Side-chain edits in a minibinder against a bacterial nuclease

The target was a putative pre-16S rRNA nuclease from bacteria.

Target sequence: MTVSLLKTLVKEFPTACPLLGLDVGKKTIGVAVCDDSQRIATPVETIKRTKFSQDLKALERIVKDFEAGGFIVGLPLNMDGSEGRSAQSVRDFALELERQISKELFPDGTVWIALVDERLSTDAVDDLVGRSVDKKKTRDRAKKDGLTDKLAAMTILQEALDTLFRLRRG

Starting binder sequence: RRRRRDRRRRRRRRLEEEMEEMRRKLRRAWNRIQQFIPEGFLNDDDDDDDDEEFLEELERMIEEMRELAQEFRRYRRELRRAQ

Backbone model:
Amino acid sequence: MTVSLLKTLVKEFPTACPLLGLDVGKKTIGVAVCDDSQRIATPVETIKRTKFSQDLKALERIVKDFEAGGFIVGLPLNMDGSEGRSAQSVRDFALELERQISKELFPDGTVWIALVDERLSTDAVDDLVGRSVDKKKTRDRAKKDGLTDKLAAMTILQEALDTLFRLRRG
Amino acid sequence: RRRRRDRRRRRRRRLEEEMEEMRRKLRRAWNRIQQFIPEGFLNDDDDDDDDEEFLEELERMIEEMRELAQEFRRYRRELRRAQ
Repeated sequence: MTVSLLKTLVKEFPTACPLLGLDVGKKTIGVAVCDDSQRIATPVETIKRTKFSQDLKALERIVKDFEAGGFIVGLPLNMDGSEGRSAQSVRDFALELERQISKELFPDGTVWIALVDERLSTDAVDDLVGRSVDKKKTRDRAKKDGLTDKLAAMTILQEALDTLFRLRRG
Repeated sequence: RRRRRDRRRRRRRRLEEEMEEMRRKLRRAWNRIQQFIPEGFLNDDDDDDDDEEFLEELERMIEEMRELAQEFRRYRRELRRAQ
């Protein structure tokens, strides 16, 4: 109910507050935030994953710092639109996040987590950076600095904001 | 008092103007990224200077956006405390 596809949650999903966009990978979580008018996504941070309890502490800190009211999580579907192992892993992460995150961080005690299709946007950002910097040394620096993770999170969040704007209009 | 409220109003307007400029810059950066994505990098790029310039520009824009987001966060906290 509170963890579902964005199109399903639109009417209940928080307004007038920042949102966090997440690109959940195996080793990292890219984090982006938007303004409270939910118009512009901004990259914030890359979390180096260790175990869920530590990942959760980092997310709680960011939620508290920006007073975010909900999450947008990219869902890595197969190109045919089916869900594979990666998509299931992200769904499991989102369900665990909803279950364990401190509800006092949210004004009404409800944590909304919207899943959004990321089939092309995240892969395209990785391809863009990789092709724009052909030298292995430069590509390794961009990955080490978390650039691709932050860009992916920003693209995921921005596309969700555009979708929310369109769907709320009508 | 009245002067204190005027200073807060001017500061709020300045931050809002910076946020609007940030939104415009972010939209331009977003459009550039989407331009590259649909065009597909079909070139086996041999020019390292162009690669570094592109990466540096992206890093600069990302850092600028992060700084403005932090300023907006501080501004929102100040508004709460002034209530």

All structures, and all effects on binding judged from them, were computed rather than measured.

The first mutant, R27W + R80G, was compared with the starting binder, which served as the reference until a mutant surpassed it. R27, in the binder's first helix, grazed the target's I40, and R80, in the second helix, formed a salt bridge with the target's E67. The mutant underperformed in silico. It could not be placed on the target with confidence. Losing the salt bridge may have mattered, but the edits were not tested separately.

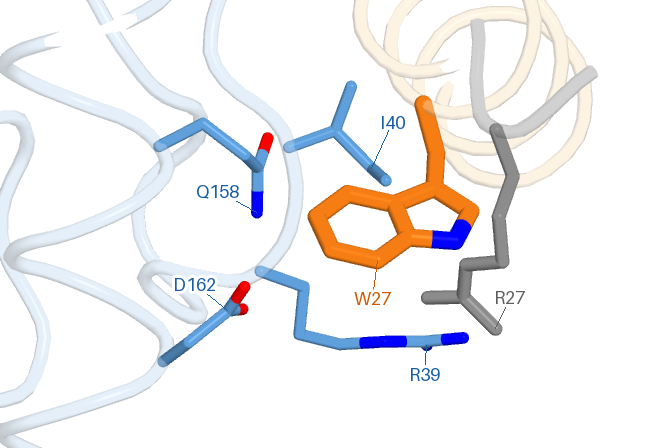
R27W laid onto the reference pose near target R39, I40, Q158 and D162, with the old side chain gray, the new one orange and target residues blue. The close-ups each come from a single predicted structure, whose polar contacts are dashed; the description keeps to bonds found in a majority of the models.

M65V shortened a second-helix methionine that lay against the target's T42 and P43. Predicted affinity was lower. No reliable pose emerged, perhaps because valine lacked the reach of methionine and, being branched close to the backbone, suited the helix less well.

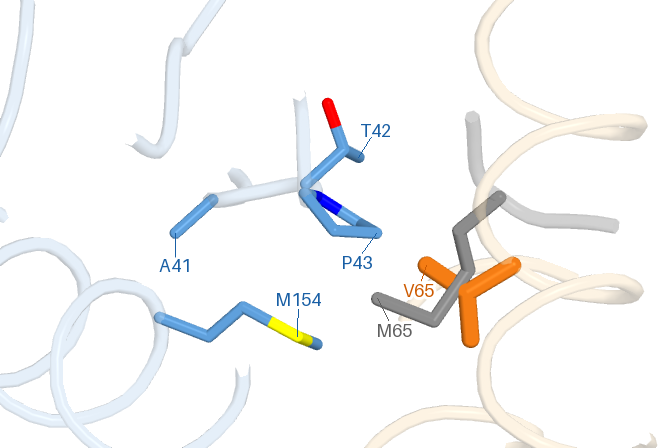
M65V beside target A41, T42, P43 and M154.

F41K replaced a first-helix phenylalanine that only brushed the target's R131. The edit was predicted to be beneficial, and the mutant became the reference. The lysine found no consistent partner in this model. Elsewhere, binder F72 settled against target D35, while binder D48 lost its salt bridge to target K135. The contacts did not clearly explain the gain, although lysine should tolerate solvent better than a largely unused aromatic ring.

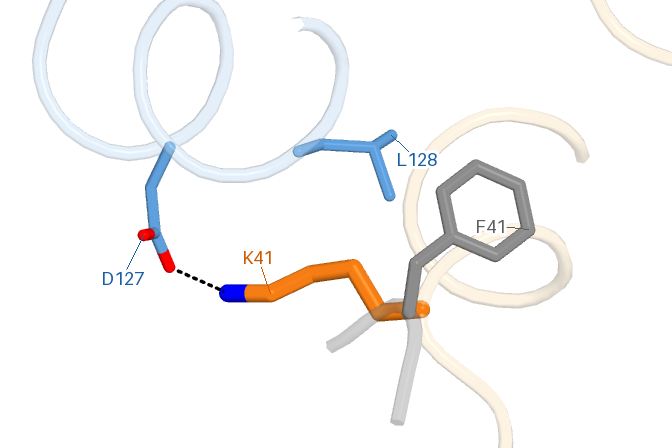
F41K near target D127 and L128, with the old binder laid onto the new pose.

E59Q + R77L removed two charges from the second helix. E59 had paired with the target's K143 and rested on L147, while R77 had lain against the target's D65 and hydrogen-bonded to its backbone. Predicted binding was weaker. The binder shifted, leaving Q59 only faintly in touch with target L147 and L77 with target E67. Neither replacement reproduced the polar interaction of its predecessor, and either loss could have been responsible.

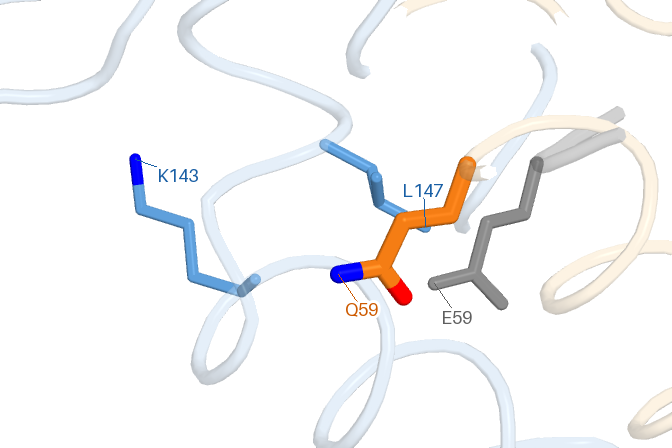
E59Q beside target K143 and L147.

M19F put an aromatic ring in place of a first-helix methionine that had marginal contact with the target's D36. It was predicted to be strongly deleterious. The model gave no trustworthy pose, so contacts could not account for the effect. A rigid ring may have been hard to accommodate beside this polar target loop.

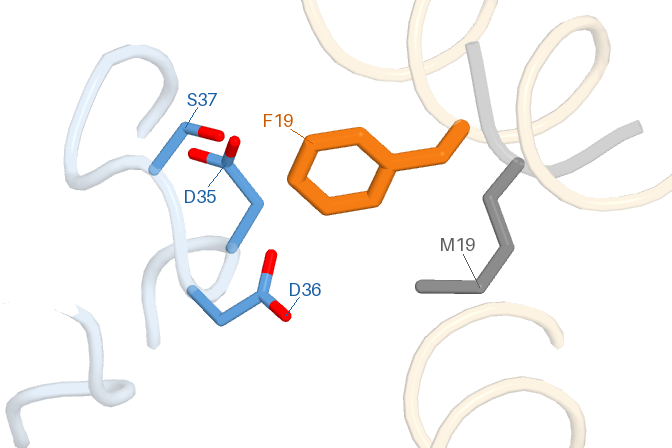
M19F laid onto the reference pose near target D35, D36 and S37.

R27E reversed the charge of a binder residue that, in the current reference, leaned on the target's I40. The edit was predicted to impair binding. The glutamate made no lasting contact and the pose moved, costing binder R23 its salt bridges to target D35 and D36 and its hydrogen bond to S37. New salt bridges from binder R12 and E16 evidently did not compensate. The long arginine at position 27 may have helped hold the first helix in register.

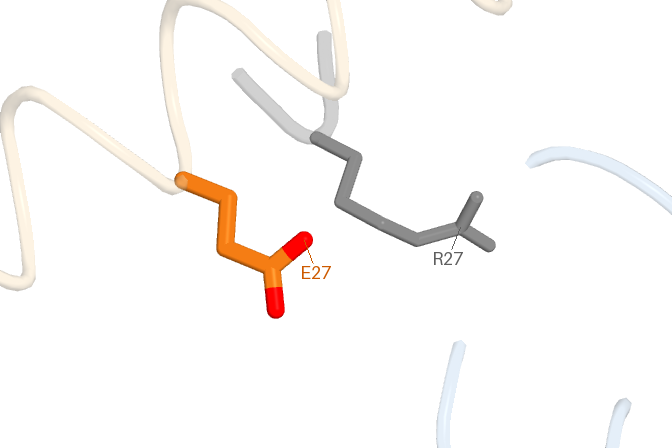
R27E with the old binder laid onto the new pose and no target residue close enough to be drawn.

Q70R altered a second-helix glutamine that packed against the target's F66. This mutant underperformed the reference in silico. The arginine did not keep the contact, and binder R66 moved from target V44 toward P43, close to the like charge of target K150. Lost packing and added repulsion were both plausible causes.

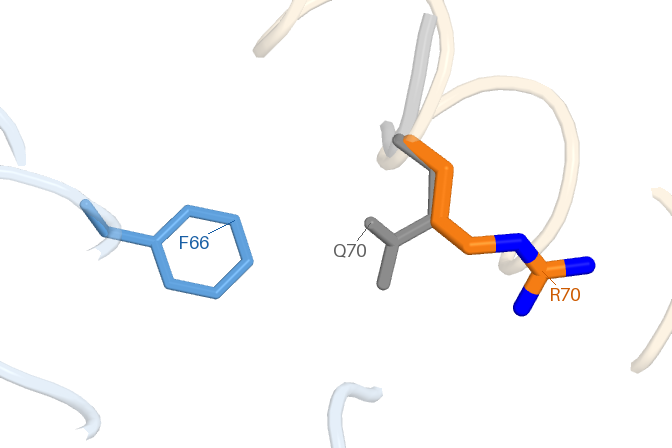
Q70R beside target F66.

D51E lengthened a second-helix aspartate that touched the target's V133. Predicted affinity fell. The glutamate reached target K135 and hydrogen-bonded to T138, but the binder shifted and its R23 lost the hydrogen bond to target S37. The new local contacts may have come at the expense of the overall fit.

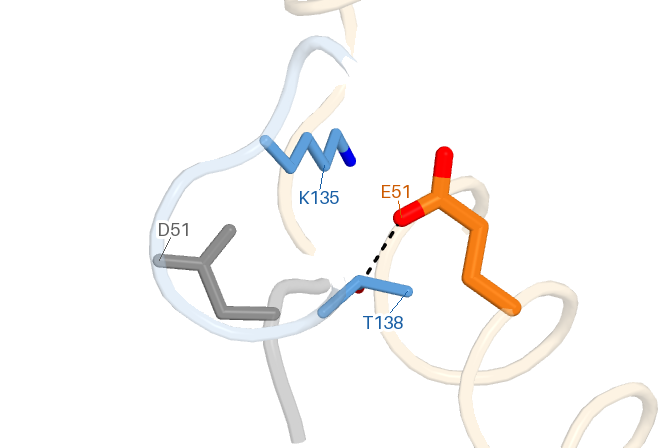
D51E near target K135 and T138, with the old binder laid onto the new pose.

A69Y enlarged a second-helix alanine that sat against the target's T42. Predicted binding was much stronger, and this mutant became the reference, with K41 retained. The tyrosine packed against target V33, C34, T42 and F66 and hydrogen-bonded to the backbone of C34. It appeared to fill a space that alanine had left empty, covering nonpolar surface while satisfying a polar backbone group.

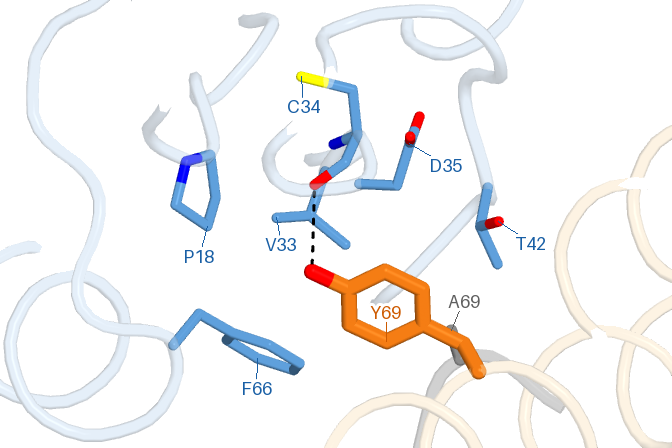
A69Y among target P18, V33, C34, D35, T42 and F66.

Y69W exchanged that tyrosine, with its packing and its bond to the target's C34, for a larger aromatic residue. The edit was predicted to impair binding severely. Tryptophan touched the same target residues and D35 as well, but the backbone hydrogen bond was gone. The site therefore seemed to reward the particular shape and hydroxyl group of tyrosine more than bulk alone.

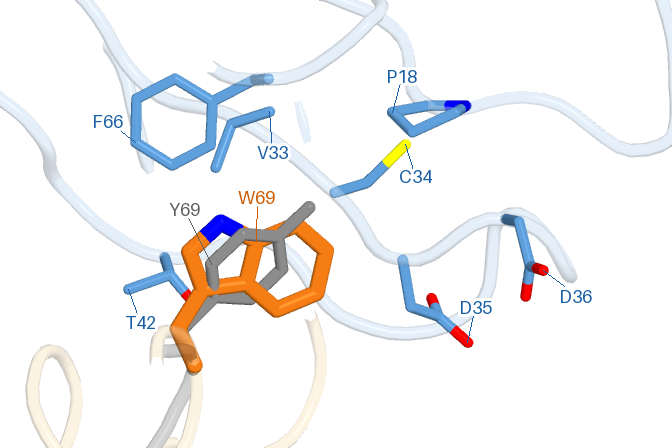
Y69W among target P18, V33, C34, D35, D36, T42 and F66.

R66Q + R76W replaced two second-helix arginines. R66 had packed on the target's P43 and V44 and hydrogen-bonded to the V44 backbone, and R76 had formed salt bridges with the target's D36 and E67. The mutant outperformed the reference in silico, and both edits were carried forward. Q66 hydrogen-bonded to the backbone of target P43 and V44. W76 spread across target P18, D36 and E67 and hydrogen-bonded to D36, while binder R77 picked up a salt bridge to E67. Broader packing and less positive charge near target K150 may both have helped, but their shares could not be separated.

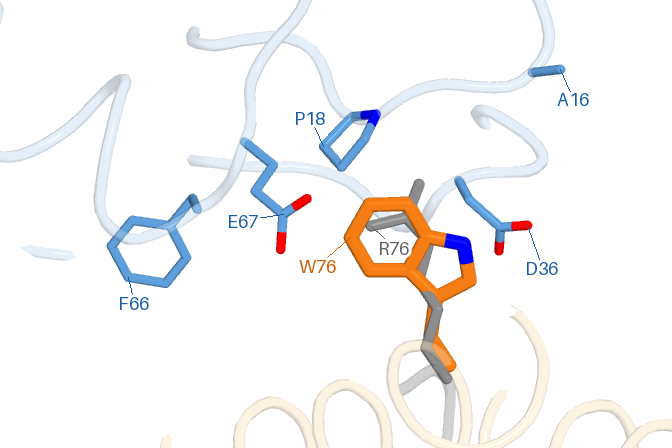
R76W among target A16, P18, D36, F66 and E67.

I62V trimmed a second-helix isoleucine that rested on the target's P43 and L151. The edit was predicted to be neutral and was not kept. Valine preserved those contacts and, along with binder L58, also touched target L147. This hydrophobic patch apparently accepted either branched side chain.

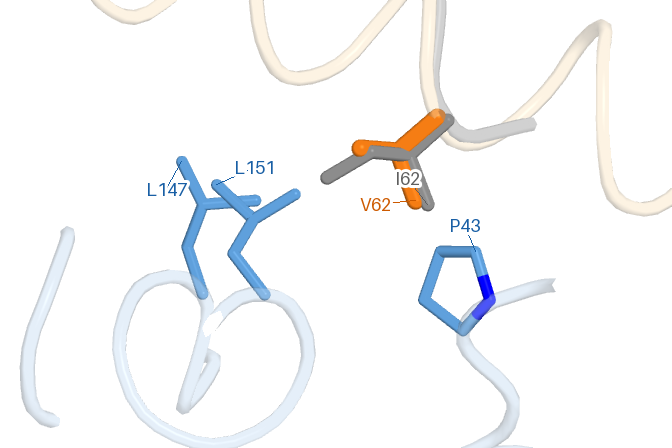
I62V beside target P43, L147 and L151.

R80K exchanged the binder arginine paired with the target's E67 for another basic residue. Predicted affinity was essentially unchanged, so the reference stood. Lysine maintained the salt bridge, although binder W76 lost its hydrogen bond to target D36. Either positive side chain seemed adequate here.

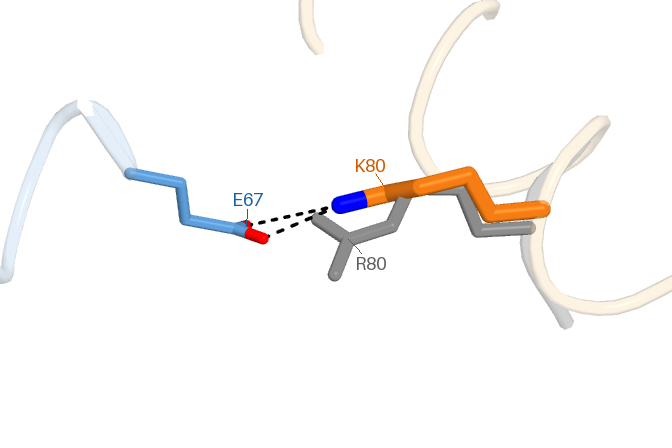
R80K beside target E67.

Q35N shortened a first-helix glutamine that had no regular contact with the target. It made no appreciable difference to predicted binding and was set aside. The asparagine also stayed clear of the target, as expected for a conservative edit outside the interface.

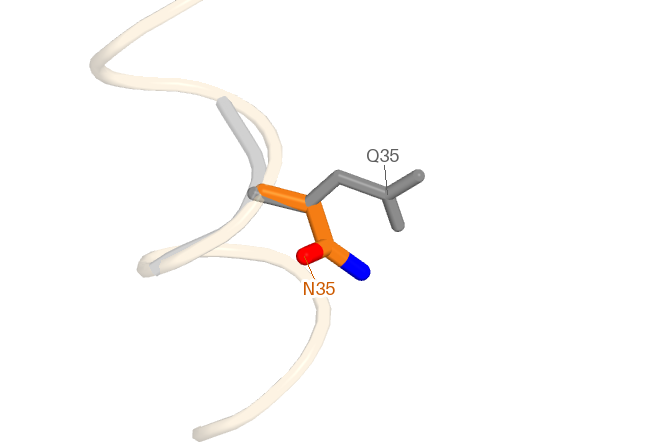
Q35N, with no target residue close enough to be drawn.

D51I placed a hydrophobic residue where the binder's aspartate now only skimmed the target's K136. The mutant performed on a par with the reference in silico and was not adopted. Isoleucine packed against target S132, and binder E59 drew closer to target K143, but these peripheral contacts apparently added little.

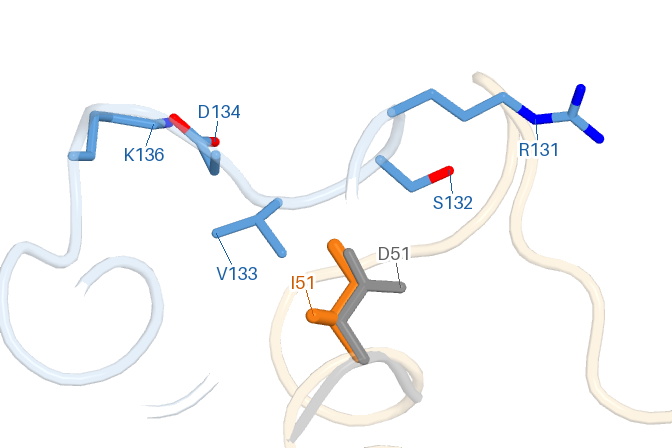
D51I near target R131, S132, V133, D134 and K136.

W30M replaced a first-helix tryptophan lying on the target's M154 and Q158. The predicted effect was neutral, and tryptophan stayed. Methionine held both contacts and added target A41, while binder R27 and R77 lost hydrogen bonds to the target backbone. A flexible nonpolar chain seemed able to stand in for the ring.

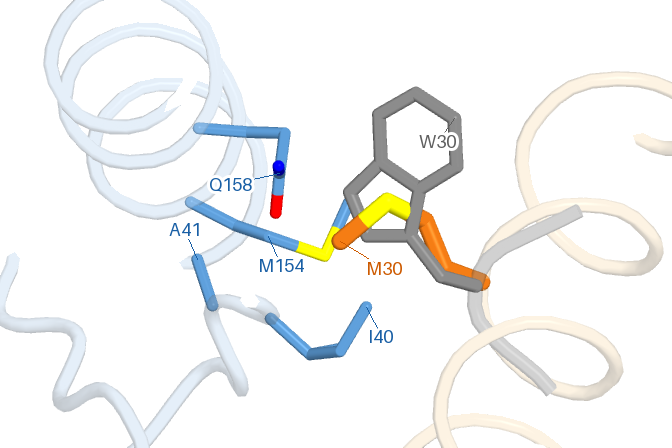
W30M among target I40, A41, M154 and Q158.

D51E was tried again in the current reference, where the aspartate lay at the fringe of the target's K136. This time predicted binding was about the same, and the reference was retained. The glutamate only grazed target R131 and V133, and the earlier shift in pose did not recur. The edits acquired in between may have anchored the binder well enough to tolerate it.

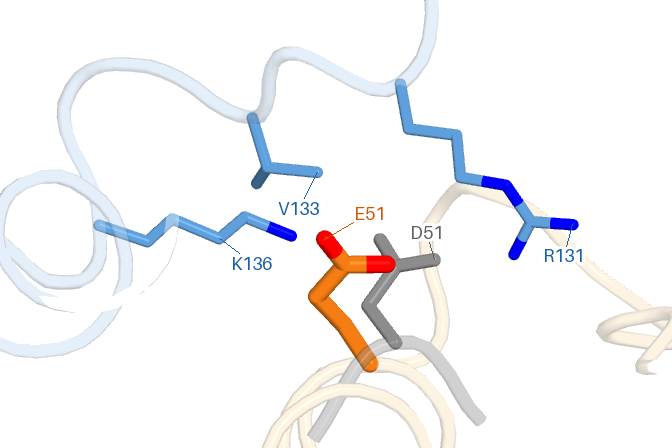
D51E near target R131, V133 and K136.

The best design was thus F41K + R66Q + A69Y + R76W. It had a confidently modelled interface and far outperformed the starting binder in silico. In this complex, binder K41 also formed a salt bridge with target D127.

Final binder sequence: RRRRRDRRRRRRRRLEEEMEEMRRKLRRAWNRIQQFIPEGKLNDDDDDDDDEEFLEELERMIEEMQELYQEFRRYWRELRRAQ

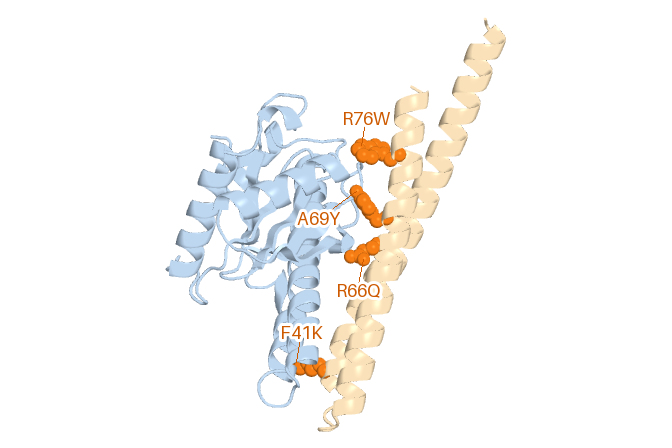
The final complex, with the target pale blue, the binder pale orange and side chains that differ from the start as orange spheres.

The predictions favored a binder anchored through its second helix, above all by a tyrosine at position 69 that packed among target V33, C34, T42 and F66 and bonded to the C34 backbone. Glutamine at 66 and tryptophan at 76 were favored as a pair, the former bonding to the backbone of target P43 and V44 and the latter covering P18, D36 and E67. Nonpolar packing came from methionine at 65 against target T42, isoleucine or valine at 62 against P43 and L151, and tryptophan or methionine at 30 against M154 and Q158.

Around this core, the models favored complementary charges: binder R23 facing target D35 and D36, E59 facing K143, and R77 with a basic residue at 80 facing E67. They also preferred arginine at 27 and lysine at 41, while positions 35 and 51 tolerated the edits tried in the final background. They disfavored alanine or tryptophan at 69, phenylalanine at 19, glutamate at 27, valine at 65 and arginine at 70, as well as the paired edits R27W + R80G and E59Q + R77L.